The target is a DsrE family protein from the Asgard group.

Target sequence: MIEHMNRVFMILSSADLVVHDELSFKYAYNAKKQGWMDQVRVILWGPTEKIAAENREFQEQIRLLLDADVEVIACKACSDNFGVSEELEKLGIDVQYVGTYVTEMLKDGWYQLTF

Starting nanobody, numbered sequentially along the chain: QVQLQESGGGLVQAGGSLRLSCAASGGIESLNAMAWFRQAPGKAREFAAGILLEDDTTDYEDSVKGRFTISRDNAKNTMYLQMNSLKPEDTAVYYCAASRLTLSGRWRVTGYYDYWGKGTQVTVSS

Here is the predicted structure of the unmutated complex.
């Protein structure tokens, strides 16, 4: 039996919350919940890290993703610069240096979407 | 790319023991956690045991506590699952898994893991 996983990671960098409310969160959640993808990950990179630390509606969407077994990662370099790394970790967000992490996912054959 | 290879599965009578091994190779320096999951026929894949590579902190699913022991040999890049007092309900395919994620509180869910082995069958006869 060939074991092949369809896996996607989504970089959320836009500061435009309508993009995330109407596209990013909806796709990530539904892709996982409806079984469209076997594994879904969300990476907060840049402005979305500050938004995640400050915006309650954004935090609620992240909670829904985590509860659906969608892991959320954030760039440590950016979150340290904003002073929000500890706050993001308390939300269940995996804060780490993402350059090599993203590179390895691409080499591992994950599909990629950017918003 | 990290590769995981399980071995040690087989057929055993209830009350018996097996030791599973998981050999890891490739870019293993970036791994932060390893775990065993199992999938019984018709069931979802579920966490059985996990180990954090930083300090060897372990965790176990309730139904295996006291019977299963996870360990590793860092020099051989191999993780083990010693399974004692086996029961028919332990019958499953056992999967080795590894993760580069760092937030260990989430390590019981399948989405936490980046790499998976192909699995090894454990069958416990009554």
């Amino acid at each position: 039996m060939i074991e092949h996983m369809n896996r996607v990671f989504m970089i959320l960098s836009s500061a435009d919350l309508v993009v995330h409310d109407e596209l990013s969160f909806k796709y990530a959640y539904n892709a996982k919940k409806q079984g469209w993808m076997d594994q879904v990950r969300v990476i907060l990179w840049g402005p979305t890290e500050k938004i995640a630390a400050e915006n309650r509606e954004f935090q609620e969407q992240i909670r829904l993703l985590l509860d659906a077994d969608v892991e959320v990662i954030a760039c440590k370099a950016c979150s340290d610069n904003f002073g929000v790394s500890e706050e993001l970790e308390k939300l269940g967000i995996d804060v780490q240096y993402v350059g090599t992490y993203v590179t390895e996912m691409l080499k591992d054959g994950w599909y990629q979407l950017t918003f | 790319q990290v590769q995981l290879q399980e071995s040690g599965g087989g057929l055993v009578q209830a009350g018996g023991s097996l030791r599973l091994s998981c050999a890891a190779s490739g870019g293993i320096e970036s791994l932060n956690a390893m775990a065993w999951f199992r999938q019984a026929p018709g069931k979802a894949r579920e966490f059985a045991a996990g180990i954090l590579l930083e300090d060897d902190t372990t965790d176990y699913e309730d139904s295996v506590k006291g019977r299963f022991t996870i360990s590793r040999d860092n020099a051989k890049n191999t993780m083990y699952l010693q399974m004692n007092s086996l029961k028919p309900e332990d019958t499953a395919v056992y999967y080795c898994a590894a993760s580069r994620l760092t937030l260990s509180g989430r390590w019981r869910v399948t989405g936490y893991y980046d790499y998976w082995g192909k699995g090894t069958q454990v069958t416990v006869s009554s």

All structures and binding effects here are computed predictions, not measurements.

The first mutant is p.Arg106Gly/p.Gly111His, in the binder's CDR3 loop. Arg106 forms a salt bridge with target Glu71, packs against Leu66 and hydrogen-bonds to its backbone, and lies near the like-charged Arg63. The Gly111 backbone hydrogen-bonds to target Gln39, Arg41 and Asp69. In this mutant, predicted binding is far weaker than in the reference, meaning the best design so far, here the starting one. No reliable pose emerges. A lost salt bridge or crowding by histidine could be responsible.

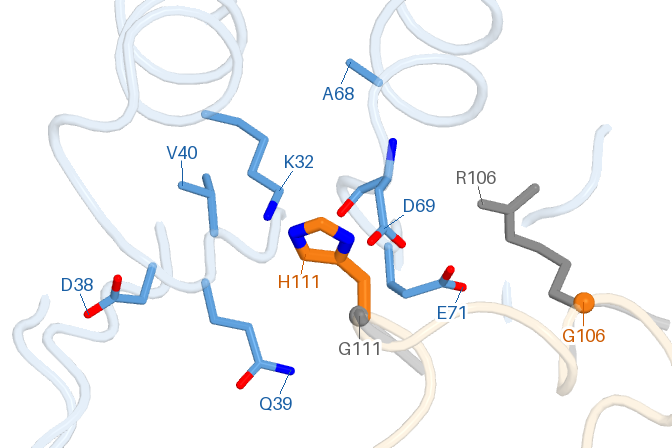
Changes p.Arg106Gly/p.Gly111His overlaid on the reference pose, with old side chains gray, new ones orange and target residues, including Gln39, Asp69 and Glu71, blue. Here and below, any dashes link polar atoms that lie close in one sampled model; some don't hold up in repeat predictions, and the text doesn't count them.

Mutant p.Arg106Val/p.Val109Arg replaces the same arginine along with CDR3 Val109, which rests against target Asp69. The predicted effect is strongly unfavorable for binding. The new contacts are uncertain. Valine cannot keep the salt bridge to target Glu71, but the pair does not separate that loss from the effect of the added arginine.

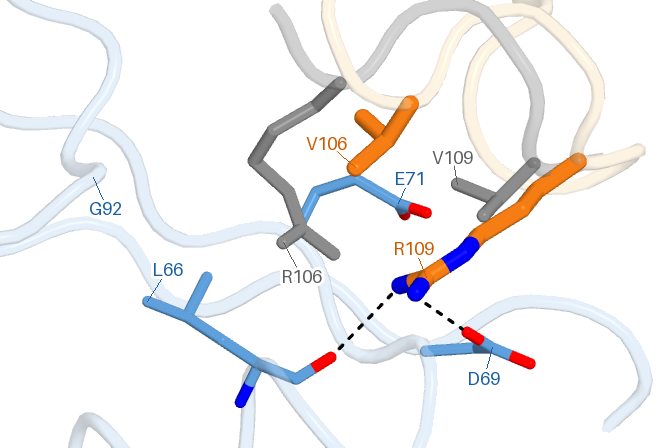
Changes p.Arg106Val/p.Val109Arg with target Leu66, Asp69, Glu71 and Gly92.

Mutant p.Trp107Arg alters a CDR3 tryptophan that has no steady contact with the target. What it does to predicted binding is reduce it sharply. The binder cannot be placed confidently, and direct contacts do not explain why. The tryptophan may support the loop's own shape.

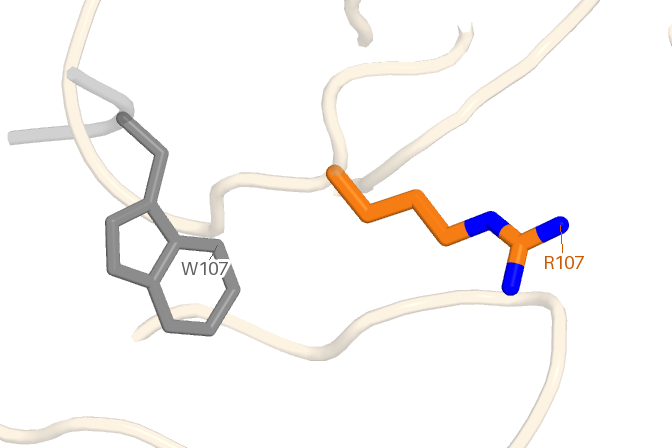
Change p.Trp107Arg overlaid on the reference pose, with no target residue near enough to draw.

Mutant p.Asp114Leu replaces a CDR3 aspartate that forms a salt bridge with target Arg41 and, through its backbone, a hydrogen bond with target Arg7. If this change is made, the binder is expected to bind far worse. The complex has no dependable arrangement. Leucine resembles aspartate in shape but is nonpolar, which suggests that the charge matters.

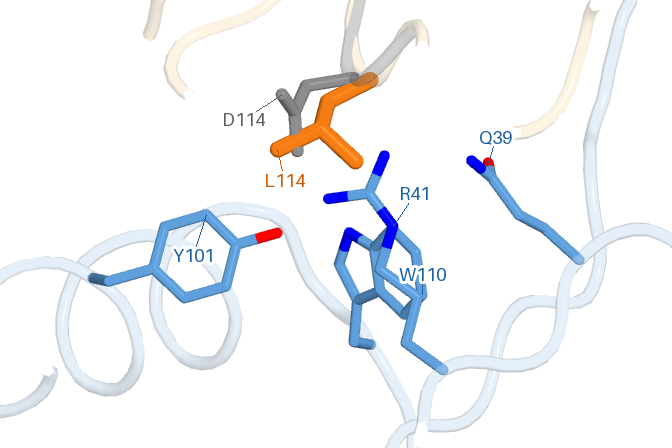
Change p.Asp114Leu overlaid on the reference pose, with target Gln39, Arg41, Tyr101 and Trp110.

Mutant p.Thr110Tyr concerns the CDR3 threonine that hydrogen-bonds to target Asp69. Taken on its own, the change appears to disfavor modelled binding heavily. Its contacts remain unresolved. Tyrosine also has a hydroxyl, but its ring probably holds that group too far out to serve the same partner.

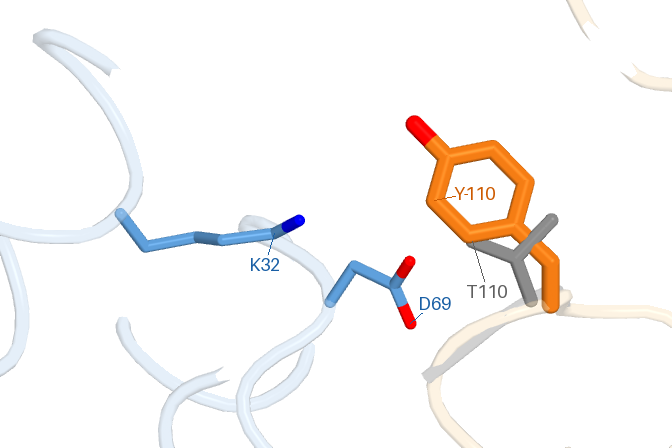
Change p.Thr110Tyr overlaid on the reference pose, with target Lys32 and Asp69.

Mutant p.Arg100Gly/p.Leu103Pro lies earlier in CDR3. Arg100 packs against target Tyr101 and Glu104, pairs with Asp108 and makes a backbone hydrogen bond to Gln96. Leu103 lies along target Gly92, Ile93 and Asp94, its backbone bonding to the last. This mutant is predicted to bind much worse, and no convincing pose results. Glycine gives up a whole side chain, while proline restricts the backbone and lacks its amide hydrogen, so either could unseat this stretch.

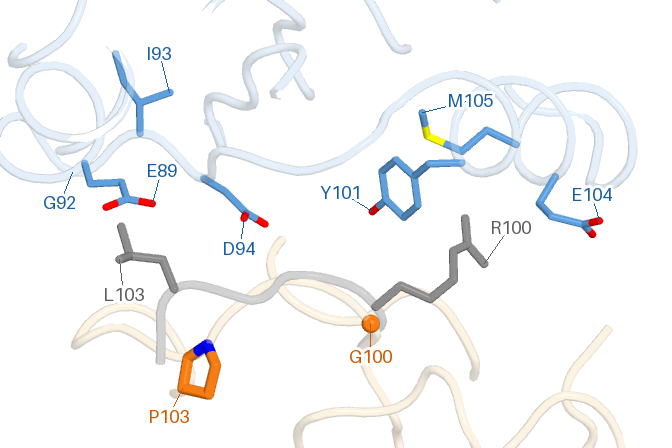
Changes p.Arg100Gly/p.Leu103Pro with target Gly92, Ile93, Asp94, Tyr101 and Glu104.

Mutant p.Arg106Leu/p.Asp114Ser replaces the binder's salt-bridge partners for target Glu71 and Arg41. Here the computed association is far weaker than in the reference. The docking is uncertain. Leucine can pack and serine can hydrogen-bond, but neither supplies a charge, which plausibly accounts for the loss.

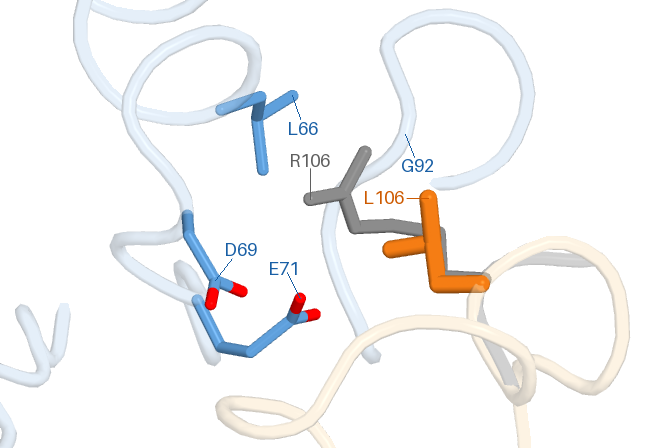
Change p.Arg106Leu overlaid on the reference pose, with target Leu66, Asp69, Glu71 and Gly92.

Mutant p.Thr102Asn alters a CDR3 threonine that hydrogen-bonds through both backbone and side chain to Asp94, on a target strand. Its computed effect is very unfavorable for binding. No trustworthy contacts can be read. Polarity alone seems insufficient; asparagine may suit the local backbone shape less well.

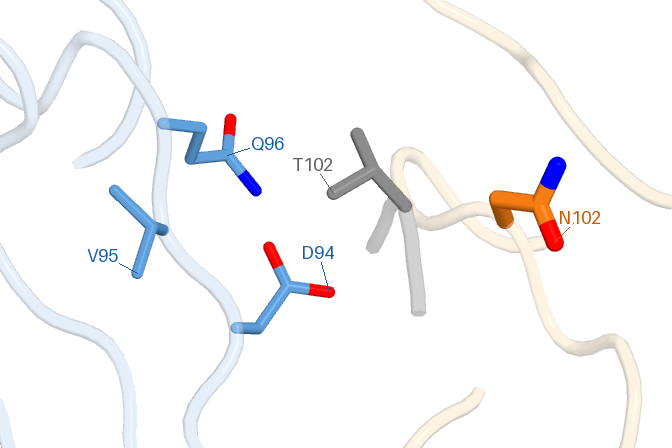
Change p.Thr102Asn overlaid on the reference pose, with target Asp94, Val95 and Gln96.

Mutant p.Thr110Tyr/p.Tyr115Asn again replaces the threonine bonded to target Asp69, together with CDR3 Tyr115, which packs against and hydrogen-bonds to Asp108 on a target helix. What the pair does to predicted binding is reduce it greatly. The binder finds no clear placement. Since p.Thr110Tyr is already damaging alone, we learn little about position 115.

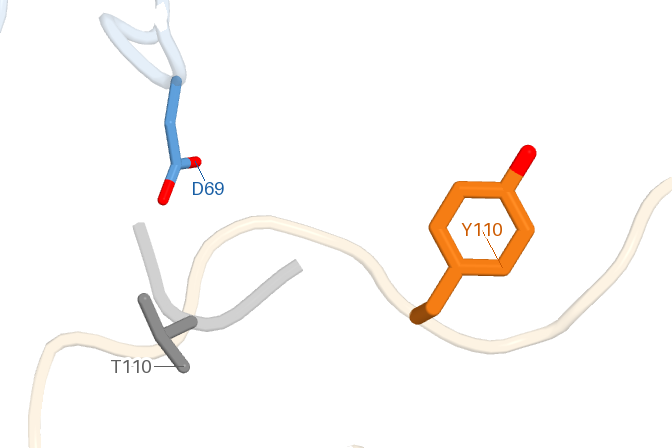
Change p.Thr110Tyr overlaid on the reference pose, with target Asp69.

Mutant p.Tyr112Phe removes the hydroxyl from a CDR3 residue whose backbone hydrogen-bonds to target Arg41. If this change is made, the binder is predicted to bind better, and the mutant becomes the reference. Phe112 keeps the same backbone bond, so the contacts do not explain the gain. Perhaps the less polar ring sits more comfortably within the loop.

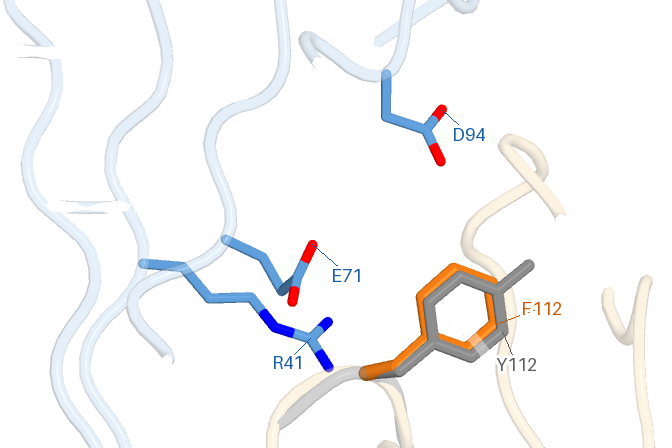
Change p.Tyr112Phe with target Arg41, Glu71 and Asp94.

Mutant p.Thr102Lys/p.Val109Arg, built with Phe112 in place, replaces the threonine bonded to target Asp94 and the valine touching target Asp69. Taken together, the changes appear to favor modelled binding, and both join the reference. Lys102 keeps the backbone bond to Asp94 and trades the side-chain bond for packing against target Gln96. Arg109 still touches Asp69 and adds hydrogen bonds to the backbone of target Leu66 and Asp67, near a helix end where exposed carbonyls would suit arginine.

Other binder residues adjust. Arg100 loses its salt bridge to target Asp108 and bonds to the backbone of target Tyr101. Arg106 moves its hydrogen bond from the backbone of target Leu66 to that of Gly92, and stops packing against Glu71 while keeping that salt bridge. Neither change can be credited alone, although the result suggests that losing Arg106 is the likelier problem in p.Arg106Val/p.Val109Arg.

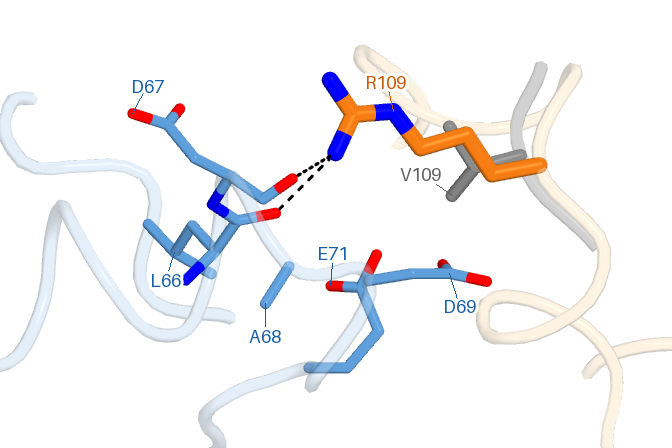
Change p.Val109Arg with target Leu66, Asp67, Ala68, Asp69 and Glu71.

Mutant p.Leu101Asp replaces a CDR3 leucine nestled among target Arg41, Glu71, Ile73, Asp94 and Tyr101. This mutant is expected to bind far worse than the reference, and its pose is undetermined. Aspartate probably sacrifices nonpolar packing while bringing negative charge close to Glu71 and Asp94.

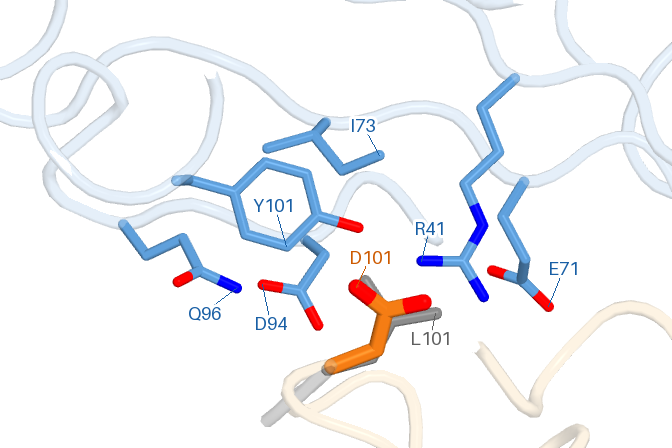
Change p.Leu101Asp overlaid on the reference pose, with target Arg41, Glu71, Ile73, Asp94 and Tyr101.

Mutant p.Asp114Tyr puts an aromatic ring in place of the aspartate paired with target Arg41. In this mutant, predicted binding is much weaker than in the reference. No firm geometry is obtained. As with leucine, added nonpolar surface apparently cannot replace the salt bridge.

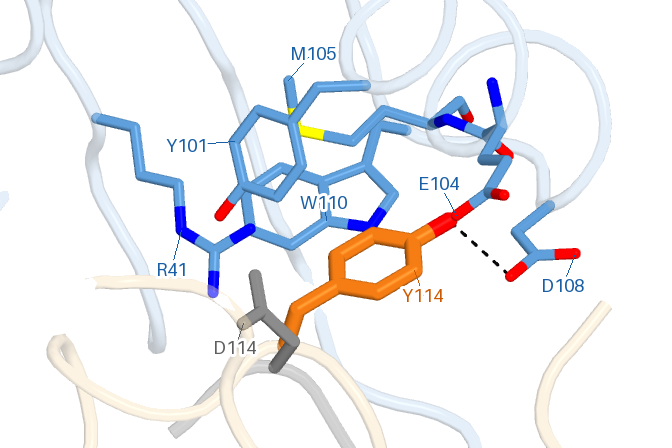
Change p.Asp114Tyr with target Arg41, Tyr101, Met105 and Trp110.

Mutant p.Arg106Lys/p.Asp114Met replaces that aspartate along with the arginine that now contacts target Leu66, Glu71 and Gly92. The predicted effect is severely unfavorable for binding, and the new contacts cannot be assigned. Lysine keeps the positive charge, whereas methionine removes the negative one. Losing Asp114 could suffice, given the single changes there, so whether lysine can serve at 106 remains open.

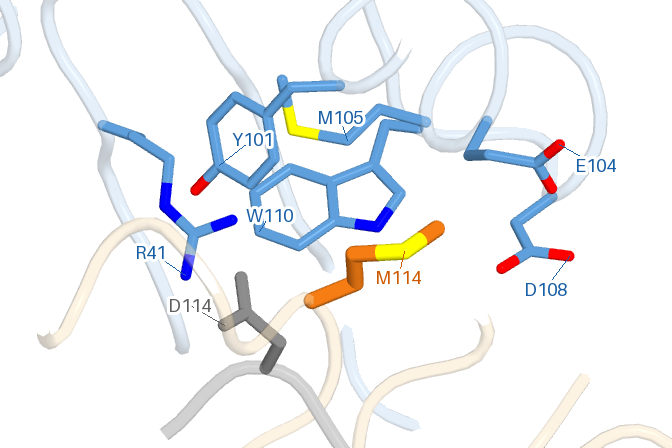
Change p.Asp114Met with target Arg41, Tyr101, Met105 and Trp110.

Mutant p.Arg109Val/p.Tyr115Lys reverts the arginine that contacts target Leu66, Asp67 and Asp69, and replaces the tyrosine lying against target Asp108. What it does to computed binding, relative to the reference, is reduce it greatly. Val109 touches only Asp69. Lys115 forms a salt bridge with Asp108 but also approaches the positive target Arg7. Binder Arg100 and Arg106 largely resume their starting contacts. Lost hydrogen bonds, lost aromatic packing and charge repulsion may all contribute; added salt bridges do not guarantee a gain.

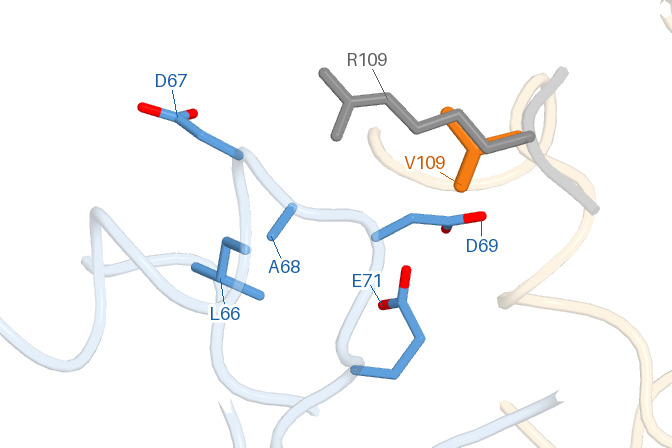
Change p.Arg109Val with target Leu66, Asp67, Ala68, Asp69 and Glu71.

The best design overall is therefore p.Thr102Lys/p.Val109Arg/p.Tyr112Phe. It is predicted to bind far better than the starting nanobody, with a confidently modelled interface.

Final sequence: QVQLQESGGGLVQAGGSLRLSCAASGGIESLNAMAWFRQAPGKAREFAAGILLEDDTTDYEDSVKGRFTISRDNAKNTMYLQMNSLKPEDTAVYYCAASRLKLSGRWRRTGFYDYWGKGTQVTVSS

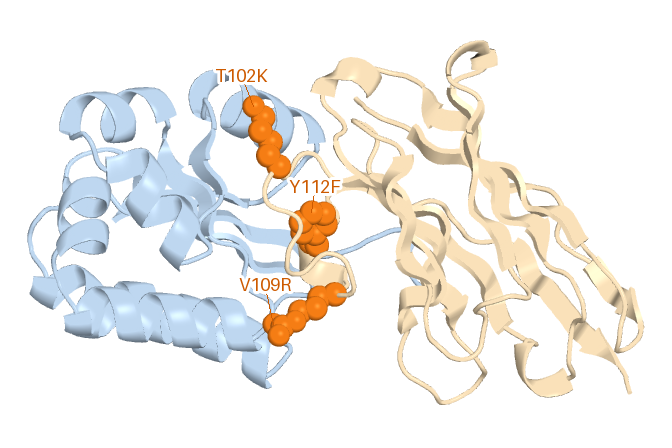
The whole final complex, with the target pale blue, the binder pale orange and side chains that differ from the start as orange spheres.

The predictions favor an interface carried by CDR3, with framework Gln1 also touching target Lys107 and Asp108. Single changes support a nonpolar leucine at binder position 101, a compact hydrogen-bonding threonine at 110, an aspartate at 114 facing target Arg41, and phenylalanine over tyrosine at 112. They also support keeping Trp107, despite its lack of steady target contact.

Paired changes favor Lys102 together with Arg109, long basic side chains that reach target Gln96 and the backbone of Leu66 and Asp67, respectively. Less directly, they argue for keeping binder Arg106 opposite target Glu71, the packing of binder Arg100, Leu103 and Tyr115, and the small Gly111. The predictions disfavor aspartate at 101, asparagine at 102, a bulky ring at 110 and neutral replacements at 114. Because much of the hydrogen bonding runs through the loop's backbone, changes likely to distort its shape also deserve caution.